A binder for this site has to handle greasy and charged surface at once. On the target, tryptophans on a helix, valines and a leucine on neighboring strands and prolines in nearby loops offer flat, oily patches. Threaded among them are arginines, a lysine, aspartates and small serines, along with strand backbone that wants hydrogen-bonding partners. A good binder must bury the first group without stranding the second.

The target is a PRELI/MSF1-like protein from the fungus Emericellopsis, and the binder is a 67-residue minibinder. Every structure and every binding effect described here comes from computation; nothing has been measured at the bench.

Target sequence: MKVFSNAVTYNYSWDEVSSANWQKYGPWNNKSEHVIAVDTLSRSVDPATGVLRTERLICCKQSAPEWIKSICGKVDESYVYEASYVDPSNKTLTMVSQNLTWSNLVSVQEECVYSPLSEGETLFSQSARITALCGGWQRIRNSIEDTLVTRFHENSIRGREGFERVLEMSRKVFAEEKERLQREQMIAA

Starting binder sequence: MEIEVTDDGTVIVTLDDASPEAIAEALRVIDRELRRIGIEPSWRRLYQQYFLEDAQNGRARFEVRRR

Co-folded model of the target and the binder:
């Protein structure tokens, strides 16, 4: 098993991040082209905690190296299950995911948390556990795990860049909407 | 638009290919259910925004579970 960990600070409030998060797979994100489809399966609110749980099925282009595909099987697409939690009491957005494609050969479990760091700053914490389960030699299993950790690091950079653009566009749209409403209030007054 | 109440009291709001009028009604129902379980206004607006985004993408399903 190998572990990837990362932490990033966004200069956006948690309210901005939580509002923009749905748009992270949308057209504003020019770094999400590997994501082919996102299906939101359910949204459910726990009445005791107020936590909003969302289940998604995410389909991505398979980007694994050919030597890994030769071991695990050739597929053009990979599927990931994601459960996300918006928690009002703790003011957090948590996403937990597990690969479905090749799940009997490699396990990739990821957890991401957005939490407030300060009034205008949000902490993004990311960890992933990668375990090669396929038979054969331990050297091959270690090589699969090392390769996937490297890809997580590369993807974390792209993910940050993409979500930063979503946040920038979201802030611009909210600013324009606020100005429009103020003008309409002045006209009505 | 469909509103379903399950045997355990869970309220489910479902939209497919919804008109603006149906979306507005669904948001009103969701707000009512969130008020019933004590969710504060800022959080109700956020949850309604998520539902609205789903509806604009063609299909939305939102559940408020029983206490």
């Amino acid at each position: 098993m190998k572990v990837f960990s990362n932490a990033v600070t966004y200069n956006y409030s948690w309210d901005e991040v939580s509002s923009a998060n749905w748009q992270k797979y949308g057209p504003w994100n020019n770094k999400s082209e590997h994501v082919i489809a996102v299906d939101t399966l359910s949204r459910s609110v726990d009445p005791a905690t107020g936590v909003l749980r969302t289940e998604r099925l995410i389909c991505c282009k398979q980007s694994a190296p050919e030597w890994i595909k030769s071991i695990c099987g050739k597929v053009d697409e990979s599927y990931v299950y994601e459960a996300s939690y918006v928690d009002p009491s703790n003011k957090t957005l948590t996403m937990v995911s597990q690969n479905l494609t090749w799940s009997n050969l490699v396990s990739v479990q990821e957890e991401c948390v957005y939490s407030p760091l300060s009034e205008g700053e949000t902490l993004f914490s990311q960890s992933a556990r990668i375990t090669a389960l396929c038979g054969g030699w331990q050297r091959i299993r270690n090589s699969i795990e090392d390769t996937l950790v490297t890809r997580f690091h590369e993807n974390s950079i792209r993910g940050r860049e993409g979500f930063e653009r979503v946040l920038e566009m979201s802030r611009k749209v909210f600013a324009e909407e606020k100005e429009r409403l103020q003008r309409e209030q002045m006209i009505a007054a | 638009m469909e509103i379903e109440v399950t045997d355990d009291g869970t309220v489910i709001v479902t939209l497919d290919d919804a008109s603006p009028e149906a979306i507005a009604e669904a948001l009103r129902v969701i707000d009512r259910e969130l008020r019933r379980i004590g969710i504060e206004p800022s959080w109700r607006r956020l949850y309604q925004q998520y539902f609205l985004e789903d509806a604009q993408n063609g299909r939305a399903r939102f559940e408020v579970r029983r206490r």

In the starting model, the binder's second helix does much of the work. Its Trp43 covers the target's Trp14, Val86, Pro88 and Lys91. Its Tyr47 and Tyr50 reach the target's Val86 and Leu52, and its Asp54 forms a salt bridge with the target's Arg43. Nearby, binder strand residue Glu63 pairs backbone to backbone with the target's Arg43 and Val45. This design is the first running best.

What happens if the mutant carries glutamine 49 to isoleucine and arginine 65 to phenylalanine? Gln49, on the second helix, only grazes the target's Ser19. Arg65, in a loop, bridges to Asp46, hydrogen-bonds to Ser44, pairs through its backbone with Val45 and rests on Pro47.

Prediction: the mutant is far inferior by the score, and the running best stays. The model finds no trustworthy placement, so there are no new contacts to read. Losing polar groups beside Ser19 and Asp46 may contribute, but the pair can't be separated.

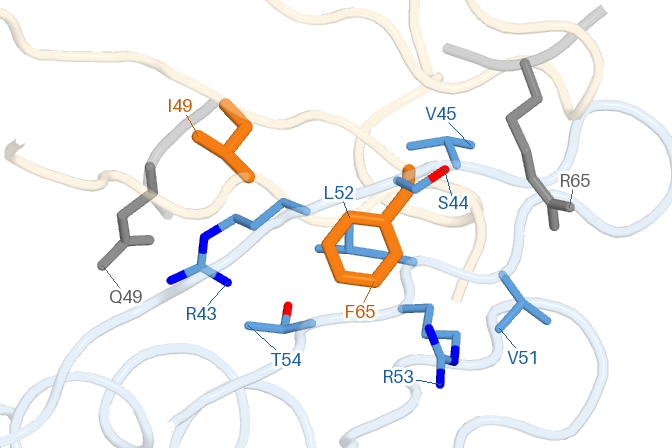
Close-up of arginine 65 to phenylalanine and glutamine 49 to isoleucine, with the mutant laid onto the earlier design's pose: old side chains gray, new ones orange, and target residues Arg43, Ser44, Val45, Val51, Leu52, Arg53 and Thr54 blue. These views use one predicted model apiece and draw its polar contacts as dashes; the description keeps to bonds found in a majority of the models.

Can leucine serve at two neighboring strand positions? This mutant combines phenylalanine 62 to leucine with glutamate 63 to leucine. Phe62 lies against the target's Arg43, Val45 and Leu52, while Glu63 pairs with the strand at Arg43 and Val45 and touches Ser44.

Prediction: the mutant is much less likely to bind, by the model, and is set aside. Its pose is too uncertain to interpret. One plausible factor is the loss of Glu63's negative charge close to Arg43, though either substitution could be responsible.

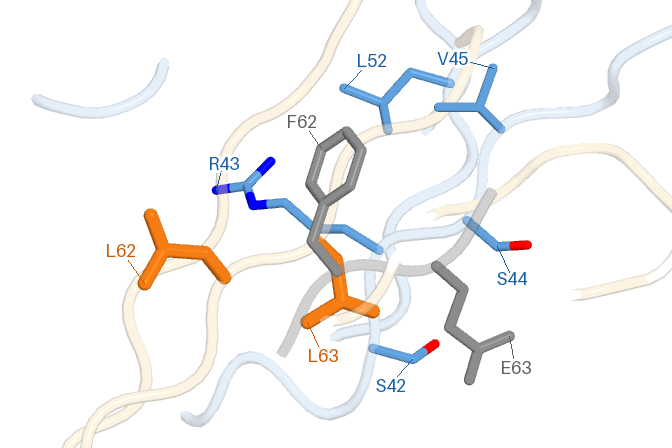
Close-up of phenylalanine 62 to leucine and glutamate 63 to leucine, with the mutant laid onto the earlier design's pose, near target residues Ser42, Arg43, Ser44, Val45 and Leu52.

Does the site accept tyrosine 50 to glutamine along with glutamate 63 to tryptophan? Tyr50, on the second helix, hydrogen-bonds to the backbone of the target's Ser18 and lies against Trp22, Arg43, Leu52 and Val86. Glu63 holds the strand pairing described above.

Prediction: far inferior by the score, so the running best is unchanged. The modelled complex is not reliable enough to show replacement contacts. Glutamine lacks the aromatic ring that tyrosine lays on this largely greasy patch, which may be part of the cost.

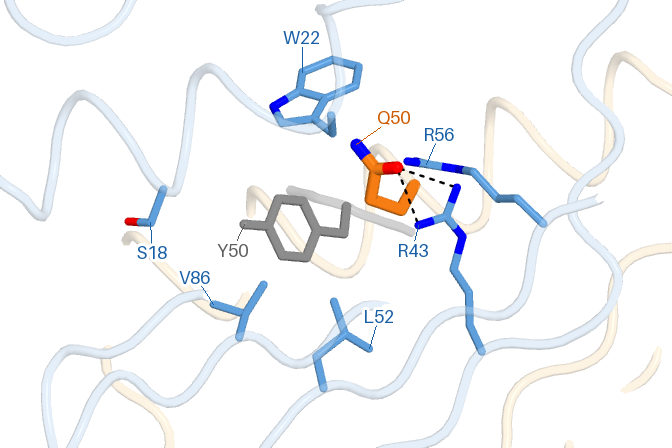
Close-up of tyrosine 50 to glutamine, with target residues Ser18, Trp22, Arg43, Leu52, Arg56 and Val86.

How does the strand respond to arginine 61 to glutamine with phenylalanine 62 to tyrosine? Arg61 makes only glancing contact with the target's Leu41, Ser42 and Arg43. Phe62 covers Arg43, Val45 and Leu52.

Prediction: this mutant is much less likely to bind, by the model, and neither substitution is kept. Again no dependable pose emerges. Tyrosine brings a polar hydroxyl to a position that faces Val45 and Leu52, a possible reason, but the loss of Arg61's charge is tangled up with it.

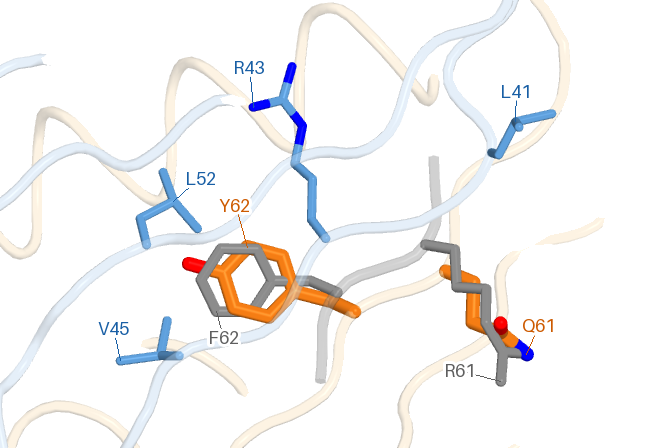
Close-up of phenylalanine 62 to tyrosine and arginine 61 to glutamine, with target residues Leu41, Arg43, Val45 and Leu52.

What if the charge at position 63 flips? The substitutions are glutamate 63 to lysine and arginine 65 to histidine. Glu63 pairs with Arg43 and Val45 and touches Ser44; Arg65 has its salt bridge to Asp46, its hydrogen bond to Ser44, its backbone pairing with Val45 and its contact with Pro47.

Prediction: the mutant is inferior by the score, and the running best holds. Lys63 keeps its predecessor's contacts. His65 keeps the Val45 pairing and Pro47 but loses Ser44 and Asp46. A likely contributor is Lys63's positive charge, now close to the target's Arg43.

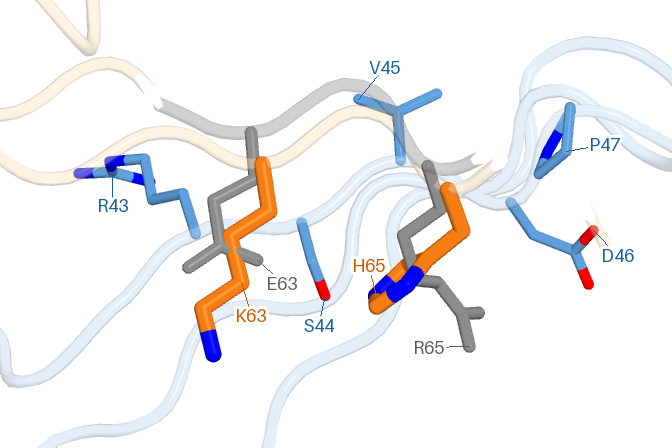
Close-up of arginine 65 to histidine and glutamate 63 to lysine, with target residues Arg43, Ser44, Val45, Asp46 and Pro47.

Is there room for a larger ring on the first helix? Here the only substitution is leucine 34 to tryptophan. Leu34 rests on the target's Val45.

Prediction: the mutant is far inferior by the score, and leucine stays. The model cannot place the complex with confidence. Because this substitution stands alone, it accounts for the drop; tryptophan's much greater bulk is the simplest explanation.

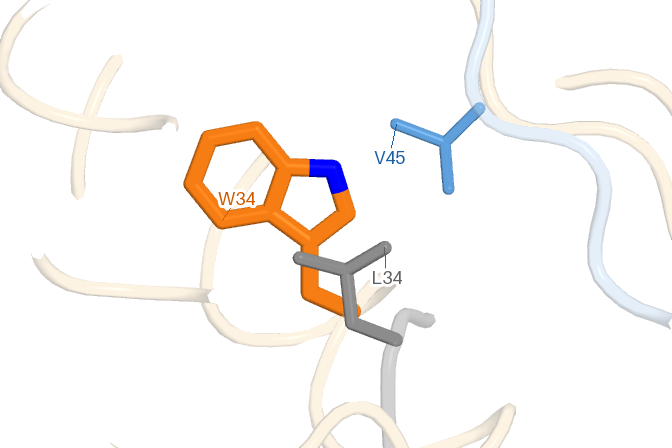
Close-up of leucine 34 to tryptophan, with target residue Val45.

Can proline replace a well-connected arginine? This mutant pairs serine 42 to glutamate with arginine 65 to proline. Ser42, at the second helix, has no steady contact with the target. Arg65 still has the full set of contacts to Ser44, Val45, Asp46 and Pro47.

Prediction: superior by the score. The mutant becomes the running best, and both substitutions carry forward. Pro65 keeps only Pro47, Glu42 sits near the like-charged Asp15, and binder residue Ile39 shifts from Gly50 to Val45. These contacts don't explain the gain, nor do they show which substitution provides it.

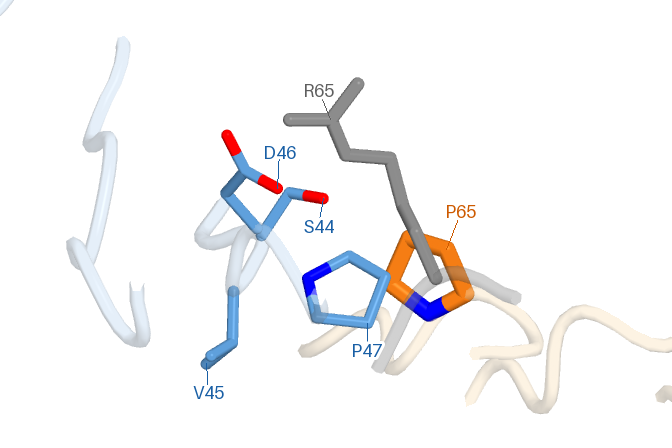
Close-up of arginine 65 to proline, with target residues Ser44, Val45, Asp46 and Pro47.

What does a smaller, non-aromatic side chain do at position 62? The substitution is phenylalanine 62 to isoleucine, on its own. Phe62 covers Arg43, Val45 and Leu52.

Prediction: the mutant is more likely to bind, by the model, and isoleucine 62 joins the running best. Ile62 itself touches only Arg43. Elsewhere, Ile39 returns to Gly50, Trp43 meets Val86 and Gln49 meets Ser19, while Tyr50 loses its packing on Arg43. Glu42 also moves away from Asp15. Perhaps the smaller side chain lets its neighbors settle better.

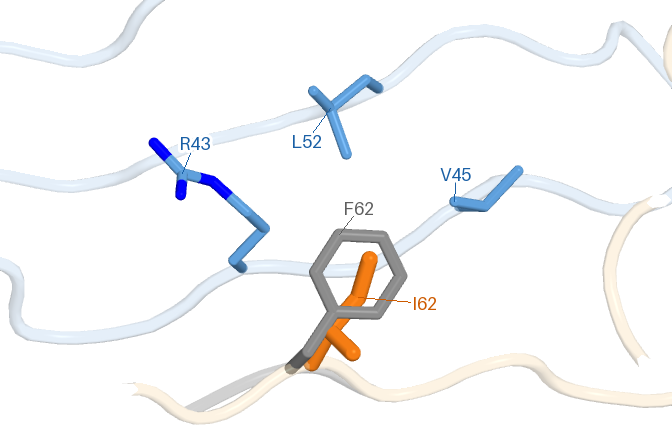
Close-up of phenylalanine 62 to isoleucine, with target residues Arg43, Val45 and Leu52.

Would an aromatic ring at the same position do as well? This mutant makes isoleucine 62 to tyrosine alone. Ile62 lies against the target's Arg43.

Prediction: far inferior by the score, so isoleucine remains. Tyr62 also touches Arg43, and Tyr50 regains its packing there. But Trp43 loses Val86, Tyr50 loses the hydrogen bond from its own backbone to Arg43, and Asp54 loses one to Thr40. Tyrosine's extra size and polar hydroxyl may disturb these neighbors.

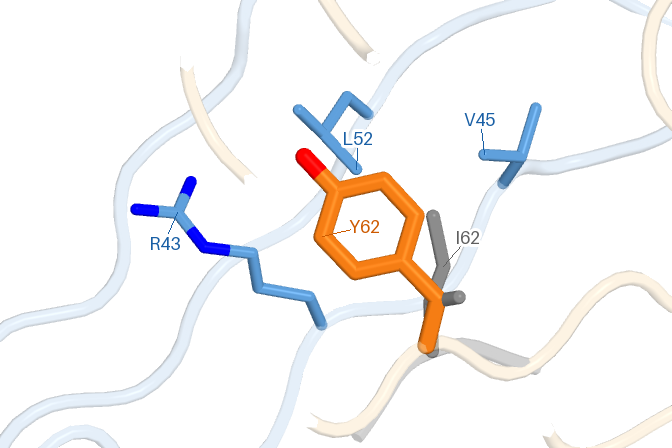
Close-up of isoleucine 62 to tyrosine, with target residues Arg43, Val45 and Leu52.

How about charge on the first helix and a smaller ring on the second? The substitutions are isoleucine 37 to arginine and tryptophan 43 to phenylalanine. Ile37 sits on the target's Val45 and Pro47; Trp43 covers Trp14, Val86, Pro88 and Lys91.

Prediction: the mutant is much less likely to bind, by the model, and both substitutions are dropped. The pose is not dependable. Placing a charged arginine where isoleucine met greasy residues is a reasonable suspect, but this pair alone cannot settle it.

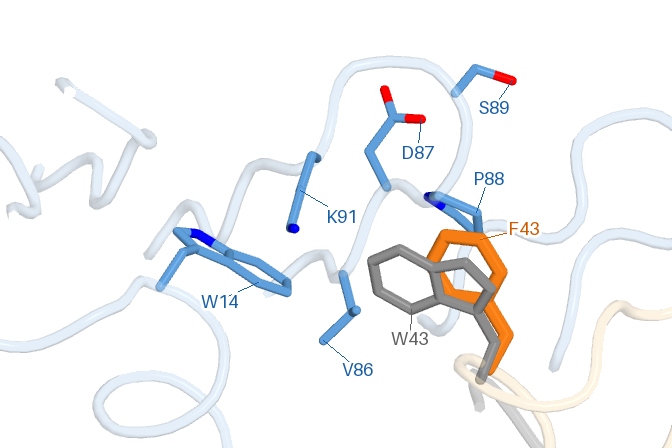
Close-up of tryptophan 43 to phenylalanine, with the mutant laid onto the earlier design's pose, near target residues Trp14, Val86, Asp87, Pro88, Ser89 and Lys91.

Does phenylalanine at 43 fare differently with another partner? Now tryptophan 43 to phenylalanine comes with leucine 27 to alanine. Leu27, on the first helix, has no steady contact with the target, and Trp43 has the same contacts as before.

Prediction: superior by the score. This mutant becomes the running best, carrying both substitutions forward. Phe43 keeps Trp14, Val86 and Pro88 but gives up Lys91, which now forms a salt bridge with Glu42, though Glu42 is again near Asp15. That opposite-charge pairing may help; the share owed to Ala27 is unknown.

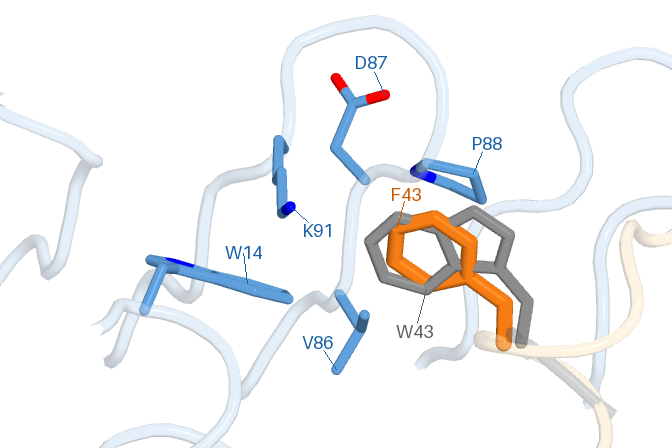
Close-up of tryptophan 43 to phenylalanine, with target residues Trp14, Val86, Asp87, Pro88 and Lys91.

Can polar side chains cover Pro47? This mutant has isoleucine 37 to threonine and proline 65 to aspartate. Ile37 touches Val45 and Pro47, and Pro65 touches Pro47.

Prediction: far inferior by the score; the running best stands. Thr37 only brushes Pro47, while Asp65 still contacts it. Leu46 trades Trp14 for Ser19, Gln49 loses its packing on Ser19, and Asp54 loses its hydrogen bond to Thr40. More polar side chains suit this greasy spot poorly, it seems, though the two effects are not separated.

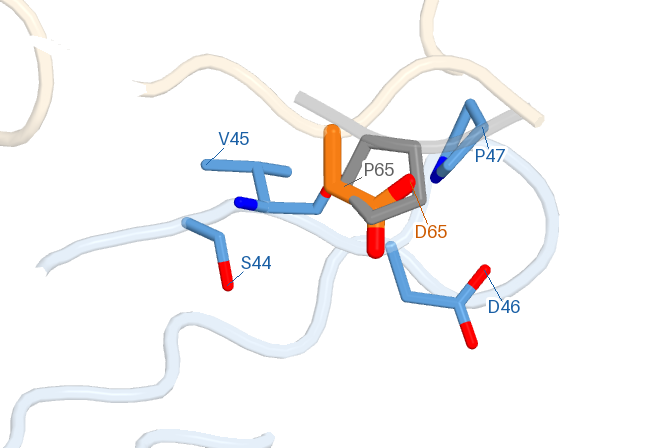
Close-up of proline 65 to aspartate, with the old binder laid onto the new pose, near target residues Ser44, Val45, Asp46 and Pro47.

How much does side-chain length matter at position 49? The substitution is glutamine 49 to asparagine, alone. By now Gln49 hydrogen-bonds to both the side chain and the backbone of the target's Ser19 and lies against it.

Prediction: the mutant is less likely to bind, by the model, so glutamine stays. Asn49 has no steady contact with the target, and the salt bridge between Glu42 and Lys91 also disappears. Asparagine has the same amide on a shorter side chain, which probably falls short of Ser19.

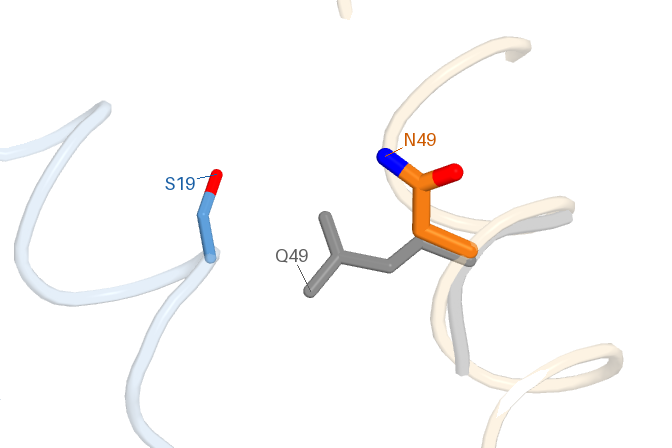
Close-up of glutamine 49 to asparagine, with target residue Ser19.

What does a large aromatic do at position 37? The mutant carries only isoleucine 37 to tryptophan, replacing a side chain that sits on Val45 and Pro47.

Prediction: neither superior nor inferior by the score, with the two practically level. The running best keeps isoleucine. Trp37 spreads over Pro47, Ala48, Thr49 and Gly50 and hydrogen-bonds to the backbone of Pro47, yet it leaves Val45, and Tyr50 loses Leu52. The new contacts and the lost ones may roughly cancel.

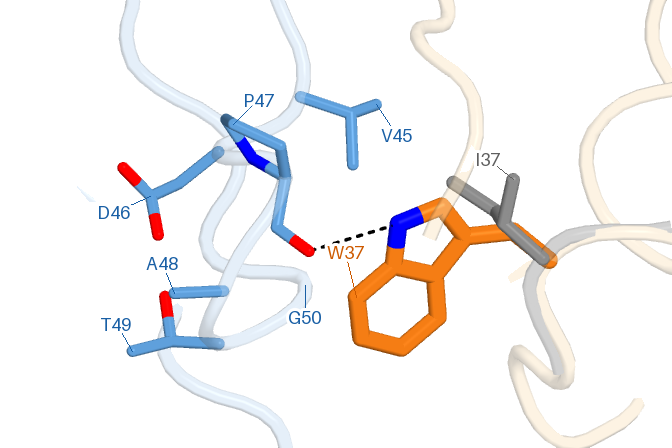
Close-up of isoleucine 37 to tryptophan, with target residues Val45, Asp46, Pro47, Ala48, Thr49 and Gly50.

Are both tyrosines on the second helix replaceable? Here tyrosine 47 becomes asparagine and tyrosine 50 becomes methionine. Tyr47 covers Val45, Leu52 and Val86 and hydrogen-bonds to the backbone of Gly50 and Val86. Tyr50 covers Ser18, Trp22 and Leu52 and hydrogen-bonds to the backbone of Ser18.

Prediction: the mutant is much less likely to bind, by the model, and both tyrosines stay. No pose can be trusted. The loss of two aromatic rings with polar hydroxyls is a sensible explanation, without showing which matters more.

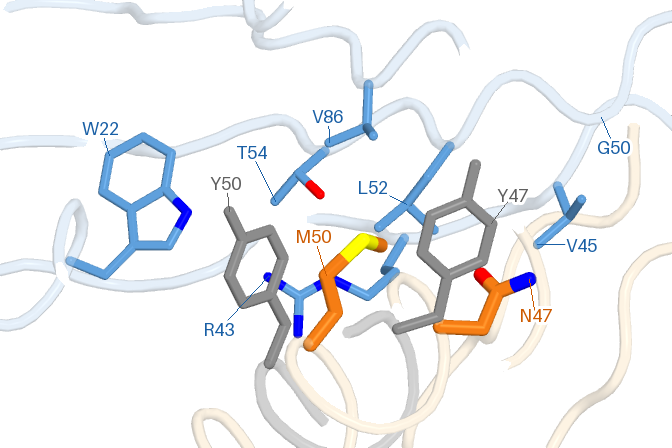
Close-up of tyrosine 50 to methionine and tyrosine 47 to asparagine, with the mutant laid onto the earlier design's pose, near target residues Trp22, Arg43, Val45, Gly50, Leu52, Thr54 and Val86.

What if Tyr50 is left alone? This mutant joins tyrosine 47 to threonine with glutamine 49 to asparagine. Tyr47 has the contacts just described, and Gln49 holds Ser19.

Prediction: far inferior by the score, with no change to the running best. The model again gives no clear placement. Asparagine 49 alone costs less than this, so threonine 47 probably adds to the damage; it is much smaller than tyrosine and has no ring.

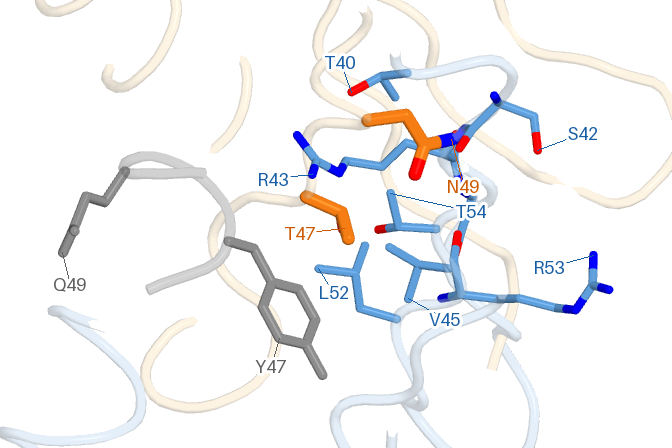
Close-up of tyrosine 47 to threonine and glutamine 49 to asparagine, with the mutant laid onto the earlier design's pose, near target residues Thr40, Ser42, Arg43, Ser44, Val45, Leu52, Arg53 and Thr54.

Does a shorter acid work at position 63? The mutant has glutamate 63 to aspartate and, once more, glutamine 49 to asparagine. Glu63 pairs with Arg43 and Val45 and touches Ser44; Gln49 holds Ser19.

Prediction: inferior by the score, and neither substitution is kept. Asp63 preserves all of Glu63's contacts, while Asn49 merely skims Trp22. Glu53 gains Trp22 and a salt bridge to Arg56 but loses its hydrogen bond to Gln23, and Glu42 loses Lys91. The shortened side chain at 49 is the likelier weak point.

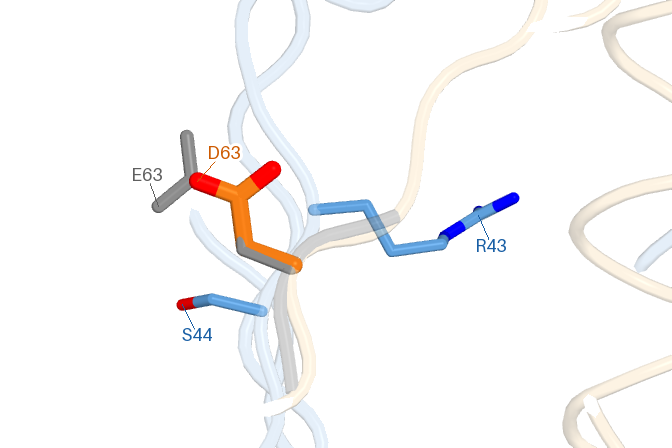
Close-up of glutamate 63 to aspartate, with target residues Arg43 and Ser44.

Can a charge replace the leucine beside Trp14? The substitutions are leucine 46 to glutamate and arginine 67 to leucine. Leu46, on the second helix, covers Trp14 and Ser18, and Arg67 lightly touches Pro47.

Prediction: the mutant is much less likely to bind, by the model, and the running best remains. Glu46 meets Ser19 instead, and Leu67 has no steady contact. Phe43 loses Val86, and Glu42 loses its salt bridge to Lys91 as it moves away from Asp15. A charged group is a poor substitute for a greasy one against Trp14, the likely main cause.

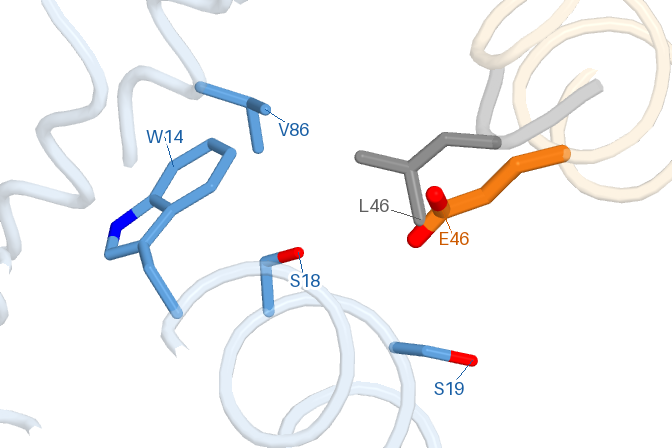
Close-up of leucine 46 to glutamate, with target residues Trp14, Ser18, Ser19 and Val86.

The overall best is therefore the mutant that introduced alanine 27 and phenylalanine 43, on top of glutamate 42, isoleucine 62 and proline 65. By the score it is far superior to the starting design, and its predicted interface is confident.

Final binder sequence: MEIEVTDDGTVIVTLDDASPEAIAEAARVIDRELRRIGIEPEFRRLYQQYFLEDAQNGRARIEVPRR

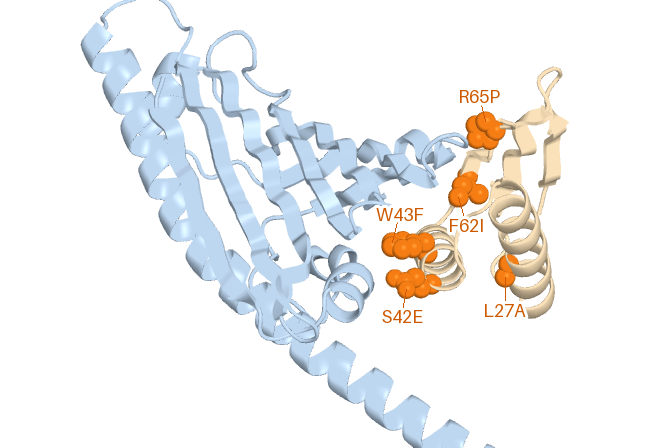
The whole final complex, with the target pale blue, the binder pale orange and the side chains that differ from the start shown as orange spheres.

What the predictions favor is a second helix that is greasy and aromatic, with polar groups at chosen points. Position 43 takes phenylalanine against Trp14, Val86 and Pro88, at least alongside alanine 27. Position 46 appears to want a greasy side chain, and 47 and 50 appear to want tyrosine, although their replacements were only tried in pairs. Position 49 wants glutamine's full length to hold Ser19; asparagine is inferior even alone. Glu42 can pair with Lys91, but it also sits near Asp15, so its net value is unclear. Asp54, never varied, bridges to Arg43 and Arg56.

On the strand, position 62 favors isoleucine over phenylalanine, and tyrosine is best avoided. Glutamate at 63 is the safe choice near Arg43, though no replacement was tested alone. Around Pro47, position 37 accepts isoleucine or tryptophan, while the mutants with arginine or threonine there do poorly in combination. Proline at 65 belongs to a superior pair, so its own share is uncertain. Position 34 should stay leucine rather than tryptophan.

The broader lesson is that more contacts do not guarantee a better prediction: isoleucine 62 touches less than phenylalanine did, and tryptophan 37 touches more than isoleucine without any gain. Match greasy with greasy, give charges opposite partners, and be wary of bulk where the fit is already close.